Designing a minibinder against a Planctomycetota acylphosphatase

Target, acylphosphatase from Planctomycetota: MIRYTVHYIGRVQGVGFRYTCVNIAHRFHVAGYAQNLPDGSVKLVAEGEKSEVLTFIDTITERMSRNIDTEDRTTTEPTNEFGDPASPDTFTIRY

Starting binder: SELTKEEIIEELKEIAEEALENAKELGLDFVELDLSEEELKFLIDNGLLSSGAKYDTYEDPEGNLRFVYDVSPETAENIRKYVESQ

A model of the two together, with the target as the first chain:
Amino acid sequence: MIRYTVHYIGRVQGVGFRYTCVNIAHRFHVAGYAQNLPDGSVKLVAEGEKSEVLTFIDTITERMSRNIDTEDRTTTEPTNEFGDPASPDTFTIRY
Amino acid sequence: SELTKEEIIEELKEIAEEALENAKELGLDFVELDLSEEELKFLIDNGLLSSGAKYDTYEDPEGNLRFVYDVSPETAENIRKYVESQ
């Protein structure tokens, strides 16, 4: 289990970014959330197996590349607070 | 200090068209509208958005407050039709 935190800067709010993350998450075993921040960025947190989480994040980057100016990926301690990454609907939008 | 009604309408046409196109391209069931305070007020005053609808705010690089609303495609289409009729 690993946890990635990703910050996206660019034209990322108001363009369906968070909803795209949720739709892509259906194809992977990932748990976590995507959140709009007051500075205009989007924060993504994803937990799961390293290869699953990285492929998930890479898919988002590829799909939304025209909207992303800067992407900052960091690892943090997994907490398991979002439930089992293999379970449905464990990746959500946080407000 | 205000945009003209015509300027607000022109911006809203672009916003609604882009939002609907983004939802189609990305396969989304909801669209997002990124609005200025003046655009938001116009939509609420004309009954096109609820004042109680859920939204996020952020500051753009120039320090202006932006409002991001999650709406149904039907709501976005109603906005587009309204502003095109003006």

Every structure and outcome here is a computed prediction, not an experimental measurement.

1. Problem: The first variant changes the binder's Y to F at position 58 and S to P at position 72. Y58 rests against the target's Q13, P38, D39 and G40, while S72 has no lasting contact. What outcome for binding would you anticipate? Solution: A predicted decline, and the starting design remains the running best. No reliable bound structure emerges. The lost hydroxyl may matter, or proline may strain the binder's loop.

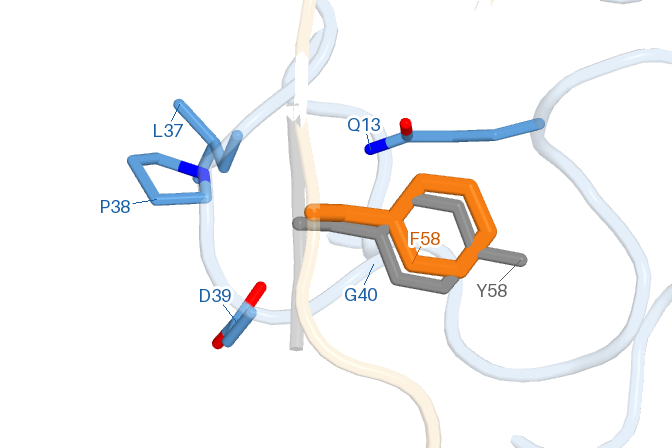
Y to F at position 58 near target Q13, P38, D39 and G40, with the old side chain gray, the new one orange and target residues blue. Throughout, dashed lines are the polar contacts of just the one model drawn; the description keeps to bonds found in a majority of the models.

2. Problem: The binder's E18 forms a salt bridge with target R11, and its D34 grazes target Q13 and G14. Would E to A at position 18 with D to F at position 34 hurt its grip? Solution: Yes, predicted binding weakens greatly, and the placement becomes uncertain. Alanine cannot form the salt bridge, and phenylalanine may crowd the target's loop; either could be responsible.

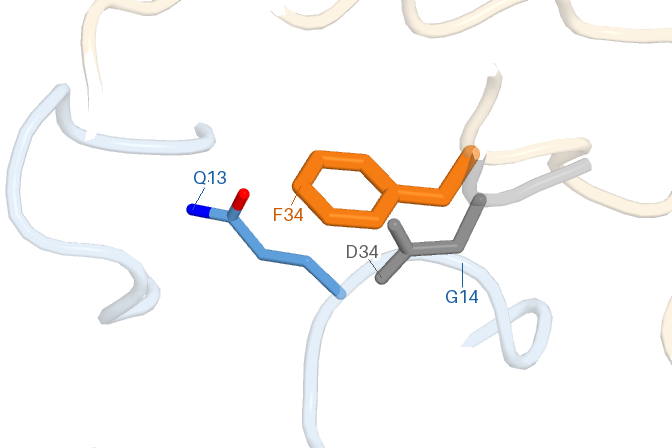
D to F at position 34, beside target Q13 and G14.

3. Problem: The binder's L28 lies against target G16 and Y19, while P61 makes no consistent contact. Verdict on L to I at position 28 with P to E at position 61? Solution: Beneficial in the prediction, making this the running best. I28 keeps the same partners, E61 stays out of the interface, and binder L26 now reaches target G16. Isoleucine's branching may settle the loop more snugly, though neither replacement is tested alone.

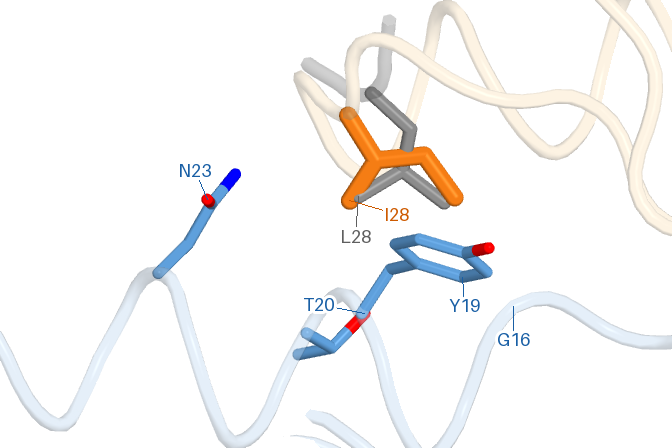
L to I at position 28, with target G16, Y19, T20 and N23.

4. Problem: The binder's D34 brushes target Q13 and G14, and K54 leans on target Y95. What's the likely effect of D to S at position 34 with K to N at position 54? Solution: Likely a loss in binding. S34 only skims G14, N54 loses Y95, and binder D70 also loses its hydrogen bond to Y95. Asparagine may be too short to support that tyrosine, although serine could share the blame.

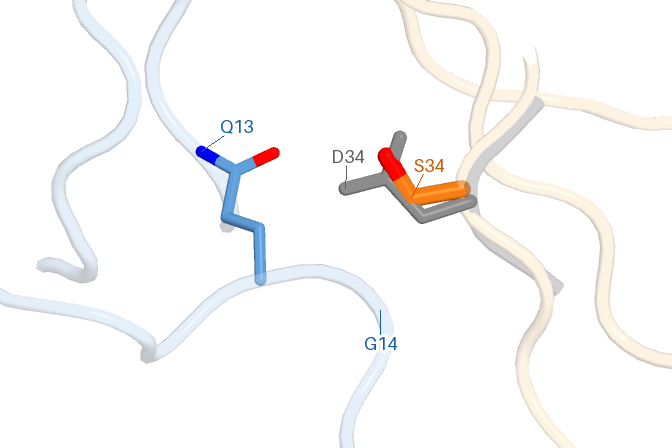
D to S at position 34, beside target Q13 and G14.

5. Problem: The binder's E32 and D70 both form salt bridges with target R18 and touch Y19. E32 also hydrogen-bonds to the target backbone at V15 and G16, and D70 to Y19 and Y95. With E to S at position 32 and D to N at position 70, is binding tighter, looser or the same? Solution: Predicted to be far looser, with no dependable docking. Both charges facing R18 are gone, and serine is probably too short to reach the loop.

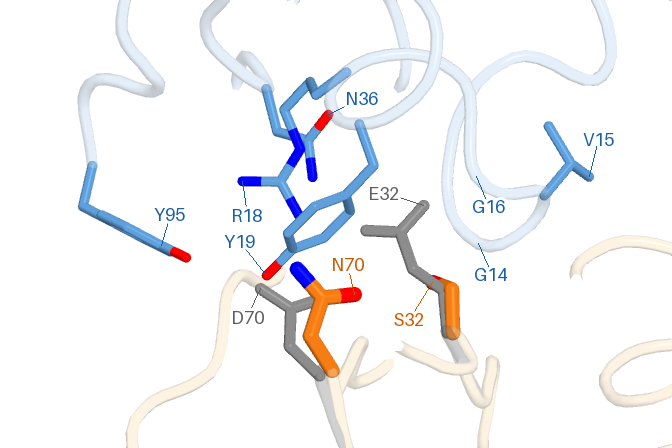
E to S at position 32 and D to N at position 70, laid onto the earlier pose near target V15, G16, R18, Y19 and Y95.

6. Problem: The binder's E32 engages the target's G14 to G16 loop and R18, while D56 pairs with R18 and hydrogen-bonds to target N36. What would you anticipate from E to Q at position 32 with D to N at position 56? Solution: A steep predicted decline, without a trustworthy complex. Amides keep roughly the shape of these acids but lack their charge, so charge may matter at one or both sites.

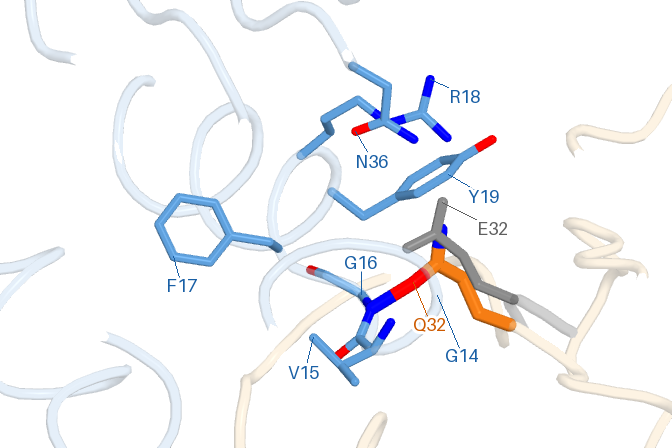
E to Q at position 32, with target G14, V15, G16, F17, R18 and Y19.

7. Problem: This variant makes only D to N at position 56, where the binder's aspartate meets target R18 and N36. Would it hurt the binder's grip? Solution: No, predicted binding improves greatly, and this becomes the running best. N56 gives up the salt bridge, keeps N36 and adds a hydrogen bond to target Q13, while binder E32 gains one to the target's G14 backbone. An amide can both donate and accept hydrogen bonds, and it may ease repulsion among the acids around R18. This also implicates glutamine at position 32 in the previous variant's decline.

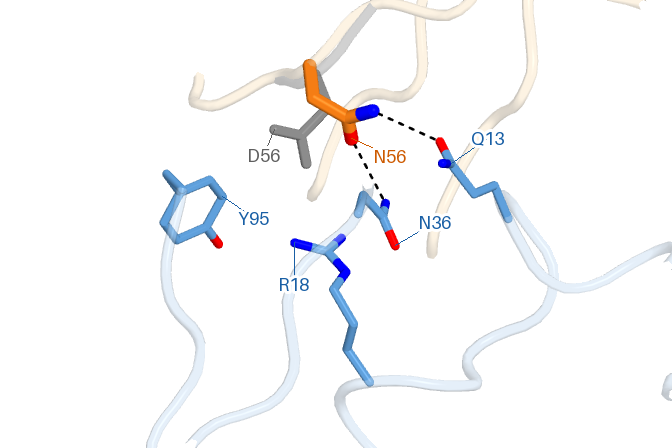
D to N at position 56, with target Q13, R18, N36 and Y95.

8. Problem: The binder's F30 sits against target Y19, and E59 makes a backbone-to-backbone hydrogen bond with target P38. Verdict on F to G at position 30 with E to I at position 59? Solution: Computed to be beneficial, so both enter the running best. G30 hardly reaches Y19, and I59 preserves the backbone bond. Binder E32 trades its hydrogen bond to target V15 for one to F17, and binder E25 loses a salt bridge with target R66. These contacts do not clearly explain the gain; glycine may relax the loop, or isoleucine may stabilize its strand.

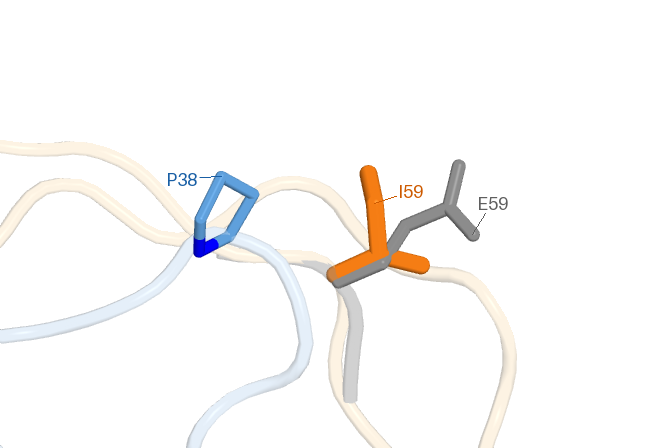
E to I at position 59, beside target P38.

9. Problem: The binder's Y58 covers target Q13, P38 and G40. What's the likely effect of Y to T at position 58? Solution: Likely a loss in binding, even though T58 hydrogen-bonds to the backbone of P38 and G40, and binder E32 adds a bond to target N36. Threonine nestles against P38 alone, which suggests that the broad ring is worth more than the new hydrogen bonds.

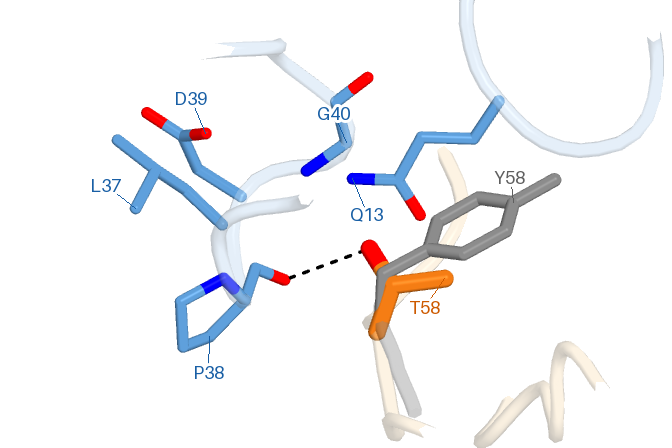
Y to T at position 58, with target Q13, P38, D39 and G40.

10. Problem: The binder's K54 rests on target Y95. Does K to L at position 54 give tighter, looser or the same binding? Solution: Much looser in the prediction, with no convincing bound arrangement. Lysine's long chain and positive tip may suit an aromatic ring, or help balance the binder's nearby acids. Neither leucine nor the earlier asparagine offers that reach or charge.

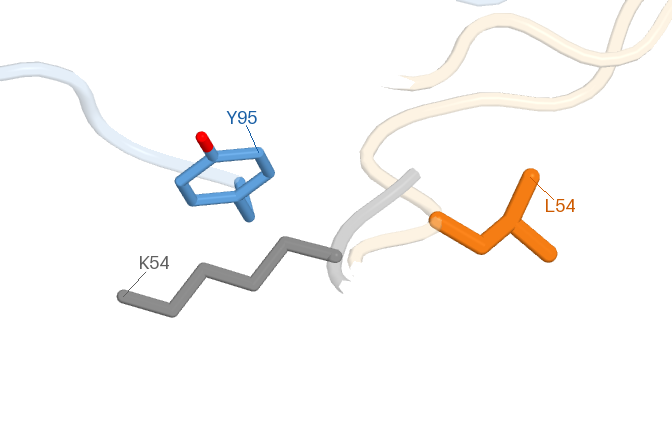
K to L at position 54, laid onto the earlier pose beside target Y95.

11. Problem: The binder's Y55 grazes target Y95, and Y58 lies across target Q13, P38 and G40. What would you anticipate from Y to V at position 55 with Y to E at position 58? Solution: A large predicted decline, and the binder finds no clear placement. Losing the ring at position 58 fits the threonine result, but valine could also disturb the binder's own fold.

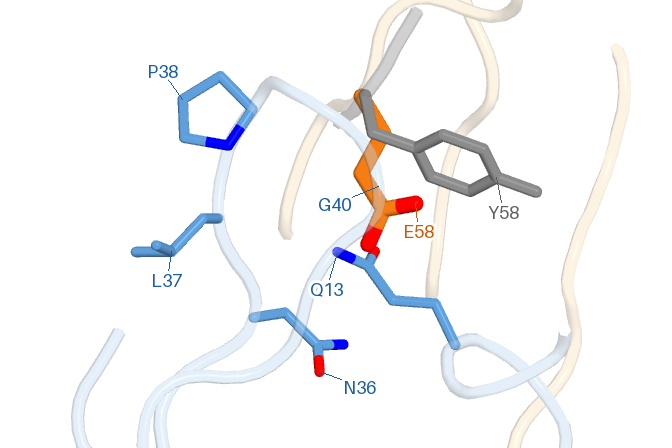
Y to E at position 58, laid onto the earlier pose near target Q13, P38 and G40.

12. Problem: The binder's E25 makes a backbone hydrogen bond with target R63, and V68 lightly meets target Q13, G14, R18 and N36. Would E to W at position 25 with V to H at position 68 hurt the grip? Solution: Yes, modelled binding weakens sharply. W25 loses the R63 bond and just skims target R66. H68 presses on Q13 and G14 and hydrogen-bonds to Q13, but binder Y58 loses Q13 and E32 no longer sits snugly against G16. Histidine may displace better contacts, though tryptophan may also contribute.

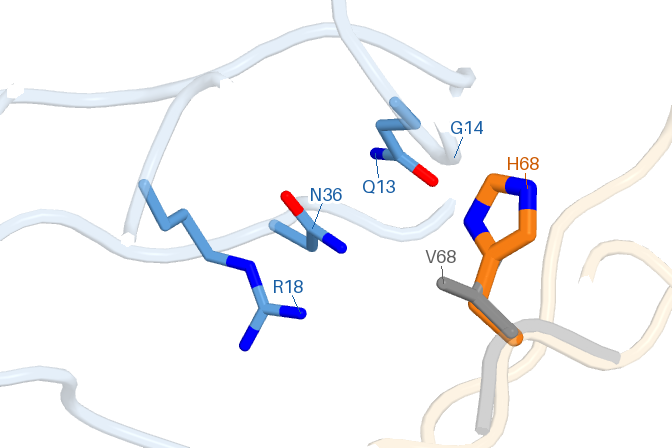
V to H at position 68, with target Q13, G14, R18 and N36.

13. Problem: The binder's E25 bonds to target R63 through the backbone, and D34 sits at the edge of target Q13 and G14. Verdict on E to Q at position 25 with D to E at position 34? Solution: Strongly detrimental in the prediction. Q25 drops out of contact, while E34 stays as marginal as aspartate. Losing a negative charge near the target's arginines may matter, but the contacts hardly explain so large a fall.

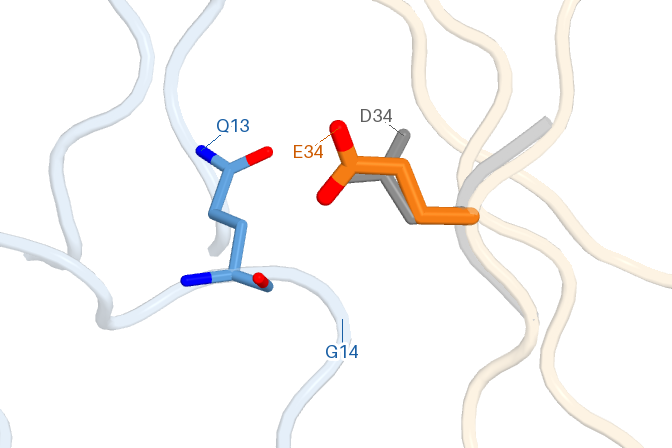
D to E at position 34, beside target Q13 and G14.

14. Problem: The binder's G27 forms a backbone hydrogen bond with target N23. What's the likely effect of G to A at position 27? Solution: Likely no real change, and the running best keeps glycine. A27 makes the same bond, which needs no side chain, and there appears to be room for a methyl group.

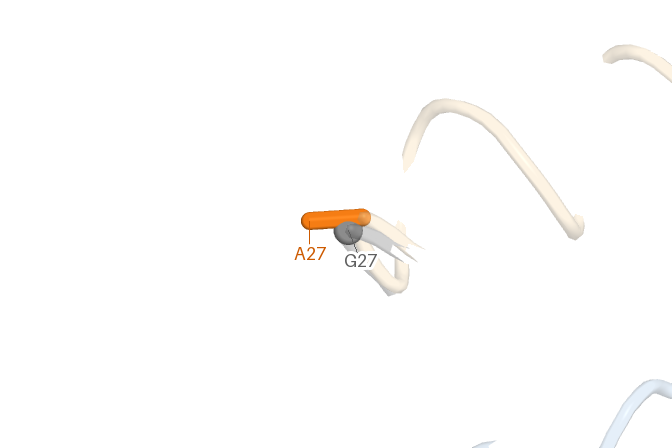
G to A at position 27, with no target residue close enough to be drawn.

15. Problem: The binder's E32 hydrogen-bonds to the target backbone at G14, G16 and F17, touches Y19 and pairs with R18. Is binding tighter, looser or the same with E to Y at position 32? Solution: Predicted to be far looser, with the docking left unresolved. The loop seems to cradle a carboxylate with its backbone NH groups, much as such loops hold phosphate, and a bulky neutral ring is a poor substitute.

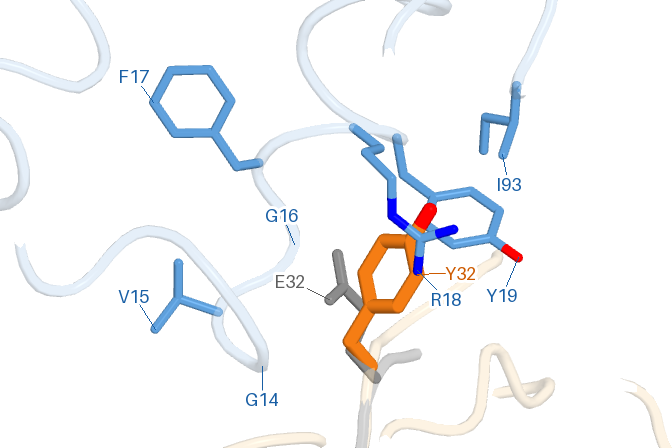
E to Y at position 32, laid onto the earlier pose near target G14, V15, G16, F17, R18 and Y19.

16. Problem: The binder's N22 brushes target V15, and I28 fits against target G16, Y19 and T20. What would you anticipate from N to F at position 22 with I to V at position 28? Solution: A predicted decline. F22 takes over G16 and Y19, and V28 shifts to target N23. Binder E32 swaps F17 for V15 and D34 settles against G14, but E25 loses target R63 and L26 loses M64. The new ring may be nudging the helix end away from its partners, or valine may be too small to hold it there.

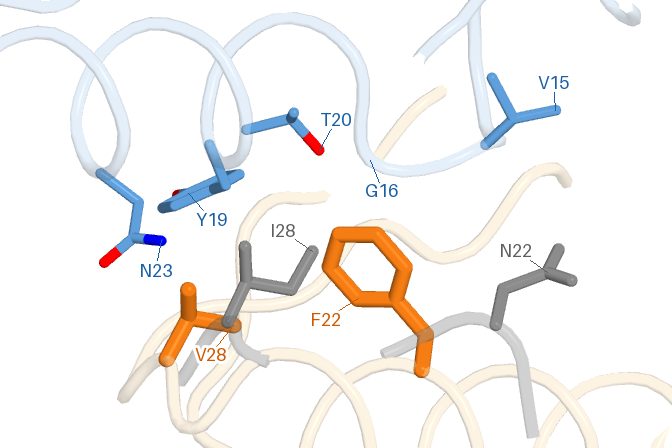
N to F at position 22 and I to V at position 28, with target V15, G16, Y19, T20 and N23.

17. Problem: The binder's E32 holds the target's G14 to F17 loop, D70 hydrogen-bonds to target Y19 and Y95, and both pair with R18. Would E to D at position 32 with D to Y at position 70 hurt the grip? Solution: Yes, expected binding falls steeply, and no credible complex forms. Aspartate keeps the charge but may fall short of the loop, while tyrosine removes a charge and adds bulk. Their effects cannot be separated.

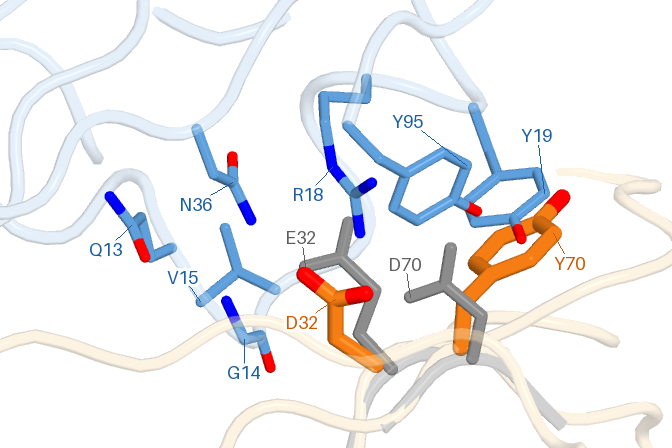
E to D at position 32 and D to Y at position 70, laid onto the earlier pose near target G14, V15, R18, Y19 and Y95.

18. Problem: The binder's L33 has no regular target contact, and N56 hydrogen-bonds to target Q13 and N36. Verdict on L to I at position 33 with N to E at position 56? Solution: Highly detrimental in the prediction, leaving the placement in doubt. Glutamate restores a negative charge where neutral asparagine outperformed aspartate, which is a plausible cause, although isoleucine is not tested separately.

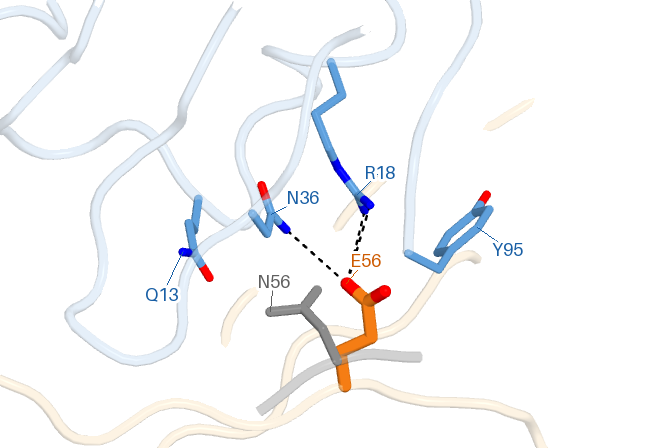
N to E at position 56, with target Q13, R18, N36 and Y95.

The best design overall is variant 8, with a confidently modelled interface and far better predicted binding than the start. It carries L to I at position 28, F to G at position 30, D to N at position 56, E to I at position 59 and P to E at position 61.

Final binder: SELTKEEIIEELKEIAEEALENAKELGIDGVELDLSEEELKFLIDNGLLSSGAKYNTYIDEEGNLRFVYDVSPETAENIRKYVESQ

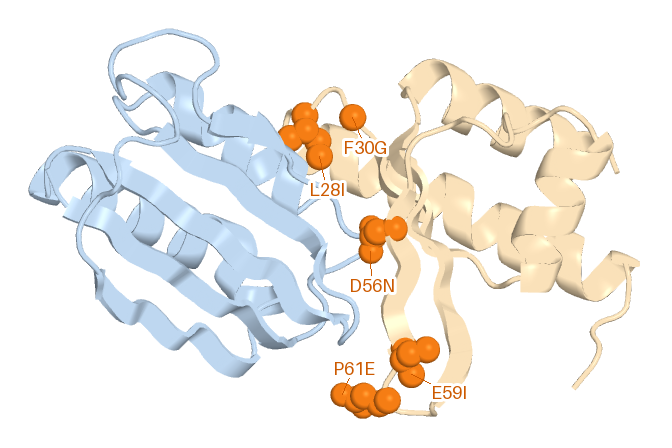
The final complex, with the target pale blue, the binder pale orange and side chains that differ from the start as orange spheres.

For this target, the predictions favor a glutamate at binder position 32, reaching the backbone of the G14 to F17 loop and pairing with R18. Binder D70 joins it at R18 and links the target's Y19 and Y95, although it is never replaced alone. At position 56 they favor a neutral amide facing target Q13 and N36, the clearest single gain.

Around that polar center, the favored binder has tyrosine at position 58 over target Q13, P38 and G40, and lysine at position 54 against Y95. Its hydrophobic I28 meets target G16, Y19 and T20, and L26 meets R63 and M64. Binder positions 27 and 59 contribute backbone hydrogen bonds and tolerate the side chains tried.

The predictions argue against replacing the binder's E32, putting an acid at position 56, or shortening the side chains at positions 54 and 58. Variants that alter E25 or D34, or add rings at positions 22 or 68, also fare poorly, though always with a second replacement. Extra hydrogen bonds do not guarantee better predicted binding when existing close contacts are lost.